# Side-chain choices for a minibinder against a bacterial mRNA interferase

The target, a bacterial mRNA interferase: MNLYSRGDVVLVDLSNGTPNSTSQFVSPAVVISSDTLNANLDTLIVCPIVDANGISESRIGATFLPQDVTGLGKNSIILSFQIRSIDRNRIIRRVGSLPALYMEQVQDGVSAALELH

The starting minibinder, 72 residues in three helices: SDEEKEEAKKLYKKSMKKAKKIGEKLKKNPNDAKLNQKFIEELQEIFALGMIIGGEEAARKAMKKLSEFMAQ

Modelled complex:
Amino acid sequence: MNLYSRGDVVLVDLSNGTPNSTSQFVSPAVVISSDTLNANLDTLIVCPIVDANGISESRIGATFLPQDVTGLGKNSIILSFQIRSIDRNRIIRRVGSLPALYMEQVQDGVSAALELH
Amino acid sequence: SDEEKEEAKKLYKKSMKKAKKIGEKLKKNPNDAKLNQKFIEELQEIFALGMIIGGEEAARKAMKKLSEFMAQ
Repeated sequence: MNLYSRGDVVLVDLSNGTPNSTSQFVSPAVVISSDTLNANLDTLIVCPIVDANGISESRIGATFLPQDVTGLGKNSIILSFQIRSIDRNRIIRRVGSLPALYMEQVQDGVSAALELH
Repeated sequence: SDEEKEEAKKLYKKSMKKAKKIGEKLKKNPNDAKLNQKFIEELQEIFALGMIIGGEEAARKAMKKLSEFMAQ
């Protein structure tokens, strides 16, 4: 069983649900579930990452990632309102890891979407 | 159509070969952002081709095969 950590950026097959906002079923995503859950369950909780398409500003629920920040080769947006449960078997590979600054913004978006305070 | 499926199978074979070559390079340089981007794009193409060839089942099977390849 491959271990994934909160903050890992992974490449995922999302074909069991709605594609990402760019209509791609194969998508990078960030693991937001706790390391305790990641080590003990067959499922993980992730938020998809999409191409920024010229957008360079963050908003609640949409965190901008410059291409230099992760193992991704394009400027990207993390969609923290699109919280998804996936089977770990849908993870194709780990691409990199998200720095804490960006994880804070993602966490703020998830907390806002779920009214957690 | 049968004609669309045959063309998709040709492109699928080409894309799968290319994805595996990129994957071998990524095993040696896992954090290479340029290679990661090319790999993502190739897998998105393979998924789309799998959908044409045999629907979601074929597309998911292709992703599973590539996941297993990367884990070797």

The site centered on target strand residues Leu11, Val26 and Ile92. Around this hydrophobic patch lay Asp13, Arg90, Arg93 and the loop from Gly71 to Lys74. All structures and binding effects here were computed, and none was measured. Each candidate was made from, and compared with, the working design, meaning the best one so far.

## The hydrophobic patch and its neighbors

What L26E+M63I produced was far weaker predicted binding. Binder Leu26 in helix 1 had rested against target Arg93, and Met63 in helix 3 against target Asp13, Val26 and Ile92. No reliable pose emerged. Losing their nonpolar fit may have mattered, but neither edit could be singled out.

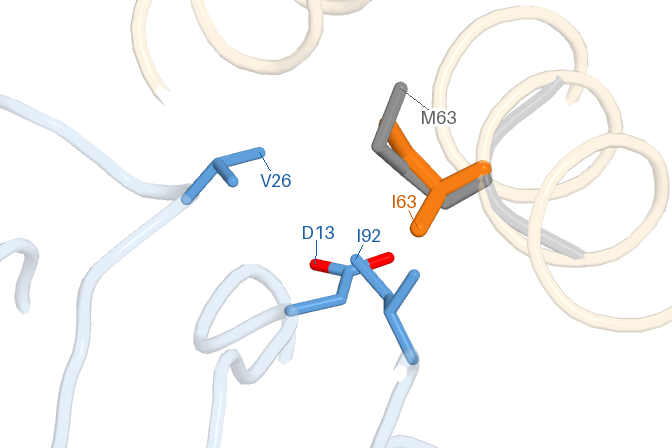
M63I, laid onto the earlier pose, with the old side chain gray, the new one orange, and target Asp13, Val26 and Ile92 blue. In every panel, a dashed line is a polar contact in that particular model; the text goes by what most predictions agree on, which may be fewer bonds.

The I40E variant's modelled grip was far looser than before. Binder Ile40 in helix 2 had touched target Leu11, and the variant could not be placed with confidence. Burying a carboxylate against hydrophobic surface probably cost it water without supplying a partner.

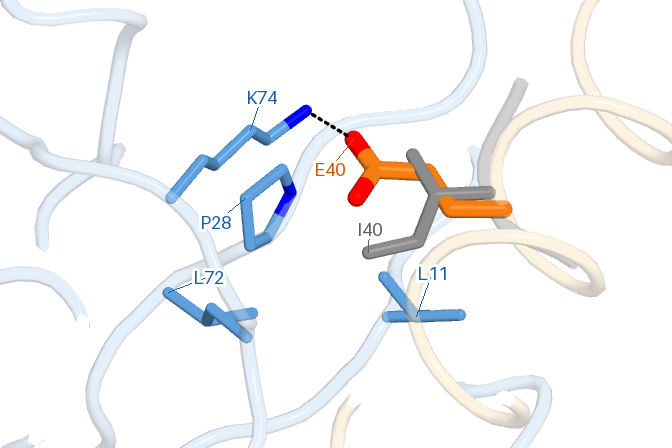
I40E with target Leu11, Pro28, Leu72 and Lys74.

A33V+N36I was evaluated next, and the prediction was strongly unfavorable. In helix 2, binder Ala33 had touched target Gly71, while binder Asn36 had hydrogen-bonded to the target's Gly71 backbone and Arg93 and leaned on Val95. The new pose was uncertain. Isoleucine's side chain cannot make those bonds, though the valine may also have contributed.

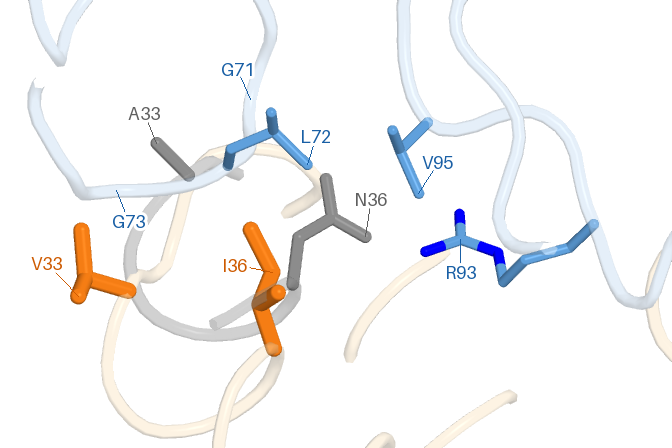
A33V+N36I with target Gly71, Arg93 and Val95.

Q37T+S67D rendered the binder far less sticky in the prediction. Binder Gln37 had lain along target Gly73 and Lys74, while Ser67 in helix 3 had hydrogen-bonded to the target's Ile91 backbone and touched Ile92. Without a trustworthy pose, threonine's shorter reach and aspartate's charge beside Ile92 both remained possible causes.

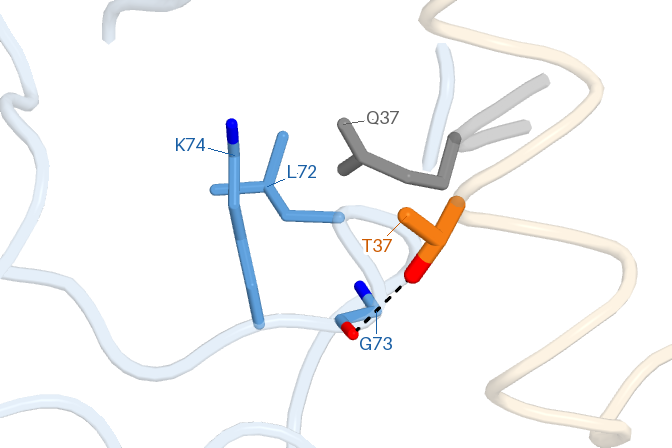
Q37T with target Leu72, Gly73 and Lys74.

A33F+Q44R produced much weaker computed binding. Binder Gln44, in helix 2, had fitted against target Gln24 and Val26, hydrogen-bonding to the latter's backbone. No dependable pose was found. Arginine may have been too long for that bond, or phenylalanine too bulky beside target Gly71.

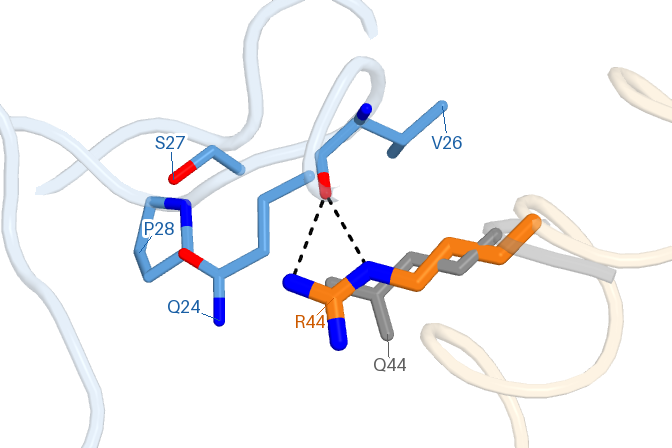
Q44R with target Gln24, Val26, Ser27 and Pro28.

## The rim of the interface

With A33P, the predicted grip was about the same as before. Proline touched target Gly71 just as alanine had, suggesting that a compact ring was tolerated this early in helix 2. The starting sequence remained the working design.

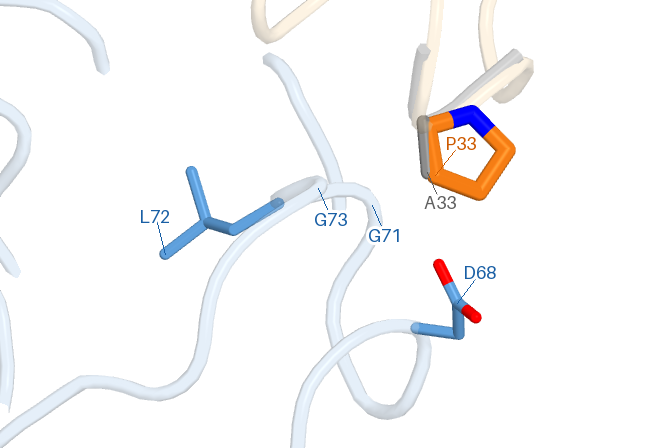
A33P with target Gly71, Leu72 and Gly73.

For G50A, the computed call on binding was favorable, and the edit entered the working design. Neither glycine nor alanine at this helix 2 position kept up a target contact, although binder Arg60 gained a hydrogen bond to the backbone of target Asn89. Alanine favors helices more than glycine does, so it may have helped indirectly by steadying the binder.

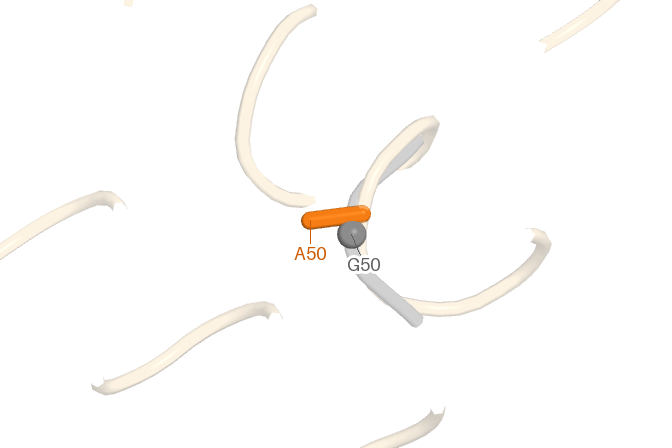
G50A, with no target residue close enough to draw.

A33N+E41Q left the binder less sticky in the model. In the working design, binder Ala33 had touched target Gly71 and shared a backbone hydrogen bond with target Gly73. Asparagine contacted both but lacked that bond. Binder Glu41's salt bridge to target Lys74 gave way to a glancing contact from neutral glutamine. Either loss could have contributed.

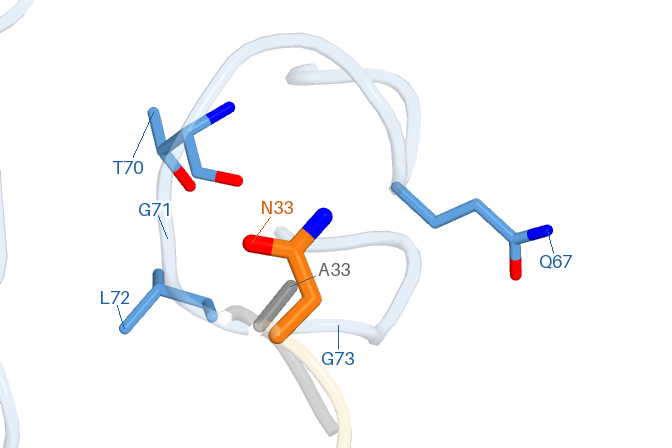
A33N with target Thr70, Gly71, Leu72 and Gly73.

What L26R produced was far weaker predicted binding. Binder Leu26 had lain against target Arg93, whereas the arginine only grazed target His117 in a different pose. Like-charge repulsion was plausible, but the earlier candidate carrying glutamate here had also fared badly, so losing leucine's nonpolar surface may have been the common problem.

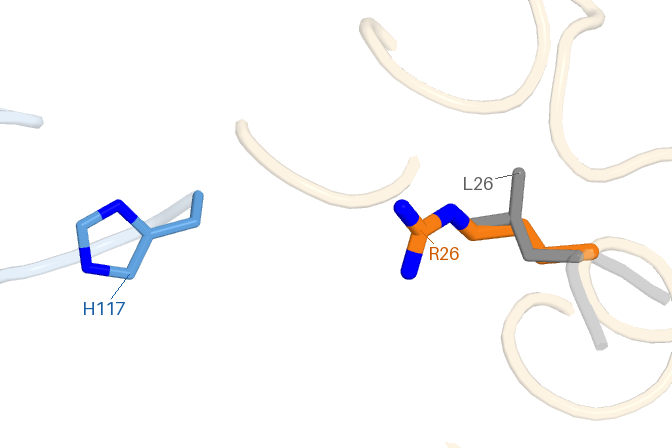
L26R with target His117, the old binder laid onto the new pose.

The P30V variant's computed grip was looser than before. Binder Pro30, in the loop between helices 1 and 2, had hydrogen-bonded through its backbone to target Arg93, which valine merely brushed. Proline's rigidity probably helped shape that loop.

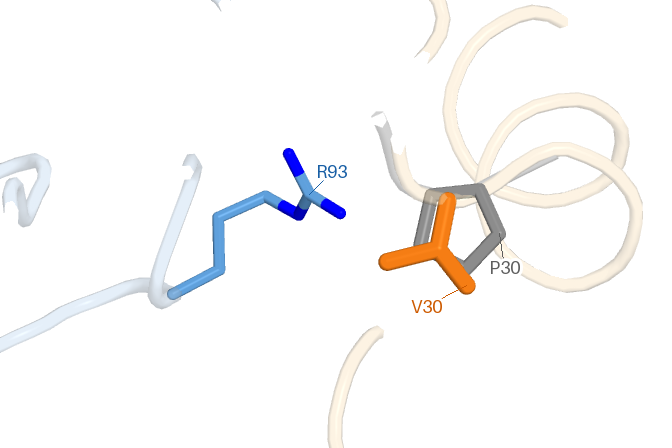
P30V with target Arg93.

## Helices 2 and 3 across the target strands

For I40L+S67A, the predicted effect on binding was favorable, and both edits joined the working design. Binder Leu40 kept the contact with target Leu11 and also reached Val26 and Pro28. Binder Ala67 stayed against target Ile92 but gave up serine's hydrogen bond.

Elsewhere, binder Leu43 gained target Leu11 and Val26, and binder Ala33 met target Leu72. Binder Asn36 lost its bond to target Gly71, and binder Glu41 its salt bridge. Broader hydrophobic packing apparently outweighed these polar losses, though neither edit was tested alone.

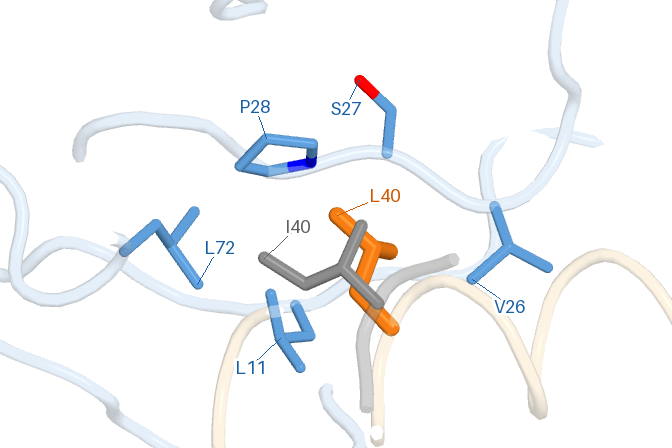
I40L with target Leu11, Val26 and Pro28.

F47V+R60E made the modelled binder far less sticky. Binder Phe47 in helix 2 had covered target Ser15, Phe25 and Val26, and valine no longer reached Ser15. Binder Arg60 in helix 3, despite sitting near the like charge of target Arg90, had formed a salt bridge with target Asp13 and bonded to the Asn89 backbone. Glutamate traded those links for a salt bridge with Arg90.

Binder Met51 and Glu56 picked up target Phe25 and Asn16 respectively, while binder Leu43 lost target Leu11. The new contacts seemingly could not make up for the missing ring, the missing arginine, or both.

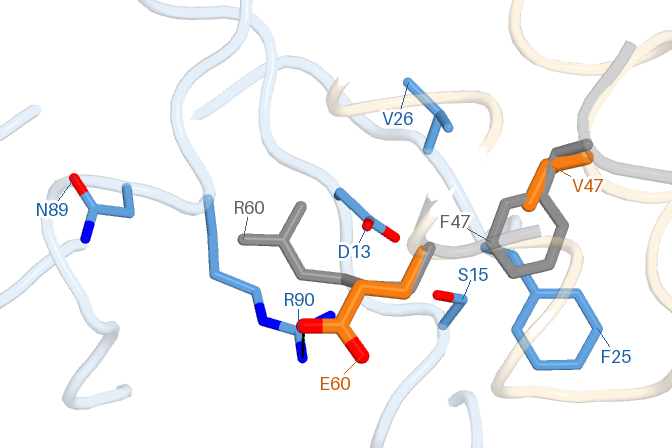
F47V+R60E with target Asp13, Ser15, Phe25, Val26, Asn89 and Arg90.

A33V+N36L gave far weaker computed binding. Binder Ala33 had touched target Leu72, and binder Asn36 had bonded to target Arg93 while resting on Val95. No convincing pose remained. This echoed the isoleucine result and suggested a need for a polar residue at 36, but both candidates also carried A33V.

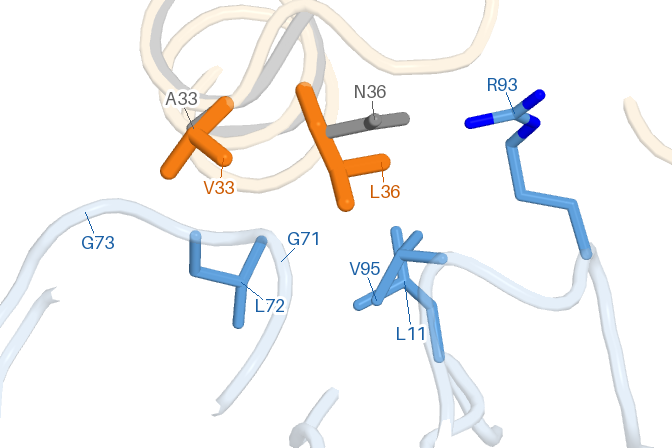
A33V+N36L, laid onto the earlier pose, with target Leu72, Arg93 and Val95.

The L40I+Q44E variant's predicted grip was far looser, and its placement was uncertain. Reverting binder position 40 probably surrendered leucine's reach to target Val26 and Pro28. Glutamate at 44 added charge and removed the amide donor that had likely bonded to the target's Val26 backbone. The two effects could not be separated.

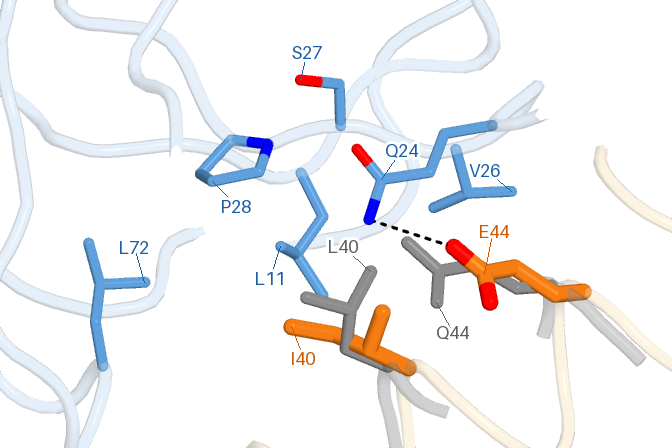
L40I+Q44E with target Leu11, Gln24, Val26 and Pro28.

For A33I+L40V, the computed call was strongly unfavorable. Binder Val40 retained only target Leu11, and binder Ile33 just skimmed target Gly71 through Gly73, where alanine had sat against Leu72. Binder Gln37 shifted from target Lys74 to Leu72, bonding to its backbone, and binder Met70 lost target Arg93. Valine looked too short for the patch, although added bulk at 33 may also have moved the helix.

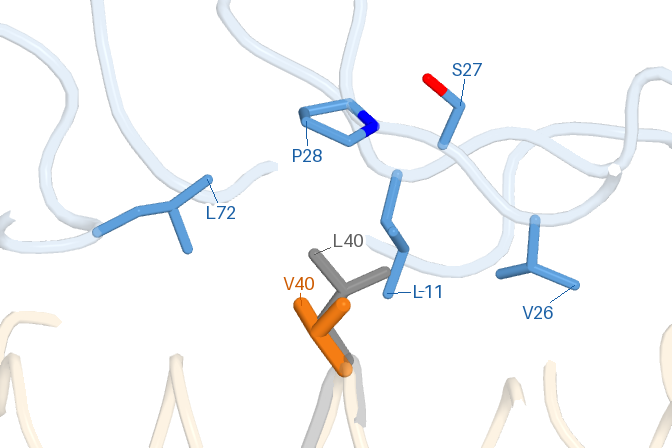
L40V with target Leu11, Val26 and Pro28.

M63K rendered the binder far less sticky in the prediction. Lysine kept methionine's contacts with target Asp13 and Ile92 and formed a salt bridge with Asp13, but lost Val26. Binder Arg60 lost its own bridge to Asp13, along with its close approach to target Arg90's charge. Binder Leu43 lost target Leu11, while binder Phe47 and Met51 gained target Asp13 and Phe25 respectively. Lysine apparently just replaced an existing salt bridge, at the expense of hydrophobic packing.

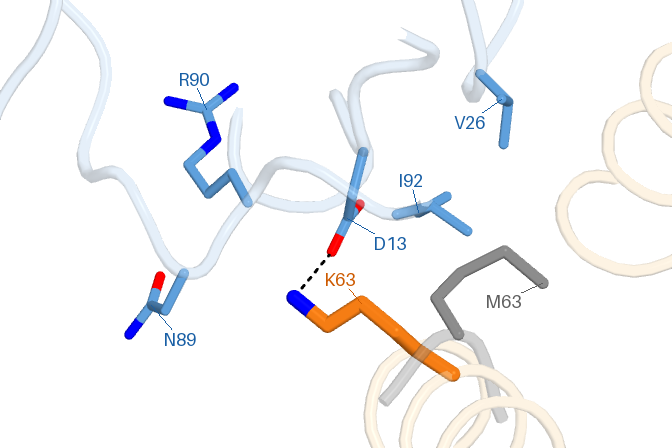
M63K with target Asp13, Val26, Arg90 and Ile92.

## The whole interface

The best design carried I40L+G50A+S67A, with a confidently modelled interface and far better predicted binding than the start.

Its sequence: SDEEKEEAKKLYKKSMKKAKKIGEKLKKNPNDAKLNQKFLEELQEIFALAMIIGGEEAARKAMKKLAEFMAQ

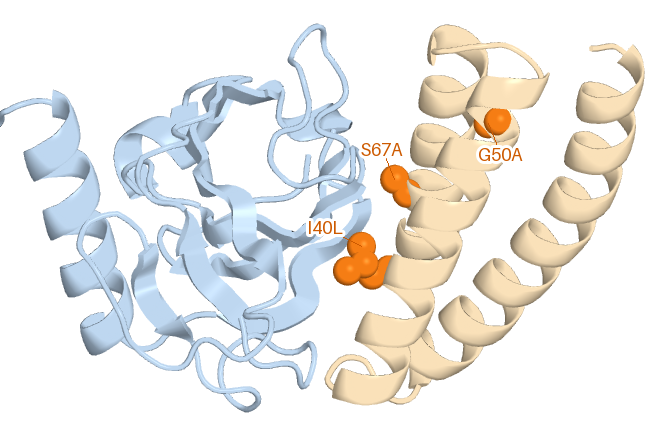
The final complex, with the target pale blue, the binder pale orange and the side chains changed by I40L+G50A+S67A as orange spheres.

The predictions favored a hydrophobic center, with binder Leu40, Leu43, Phe47 and Met63 covering target Leu11, Phe25, Val26, Pro28 and Ile92. Around it, they favored amides at binder 36 and 44 for hydrogen bonds to target Arg93 and the Val26 backbone, and arginine at 60 for target Asp13 and Asn89. Binder Leu26, Phe39 and Met70 supplied nonpolar surface against target Arg93. Proline suited binder position 30, a compact residue suited 33, and alanine suited 50 and 67, though several of these preferences rested on paired edits.

The predictions argued against charge at binder 26, 40 or 63 and, less directly, against shrinking 40 or 47 or replacing either amide. A new salt bridge did not pay when existing packing and polar contacts were lost along the way.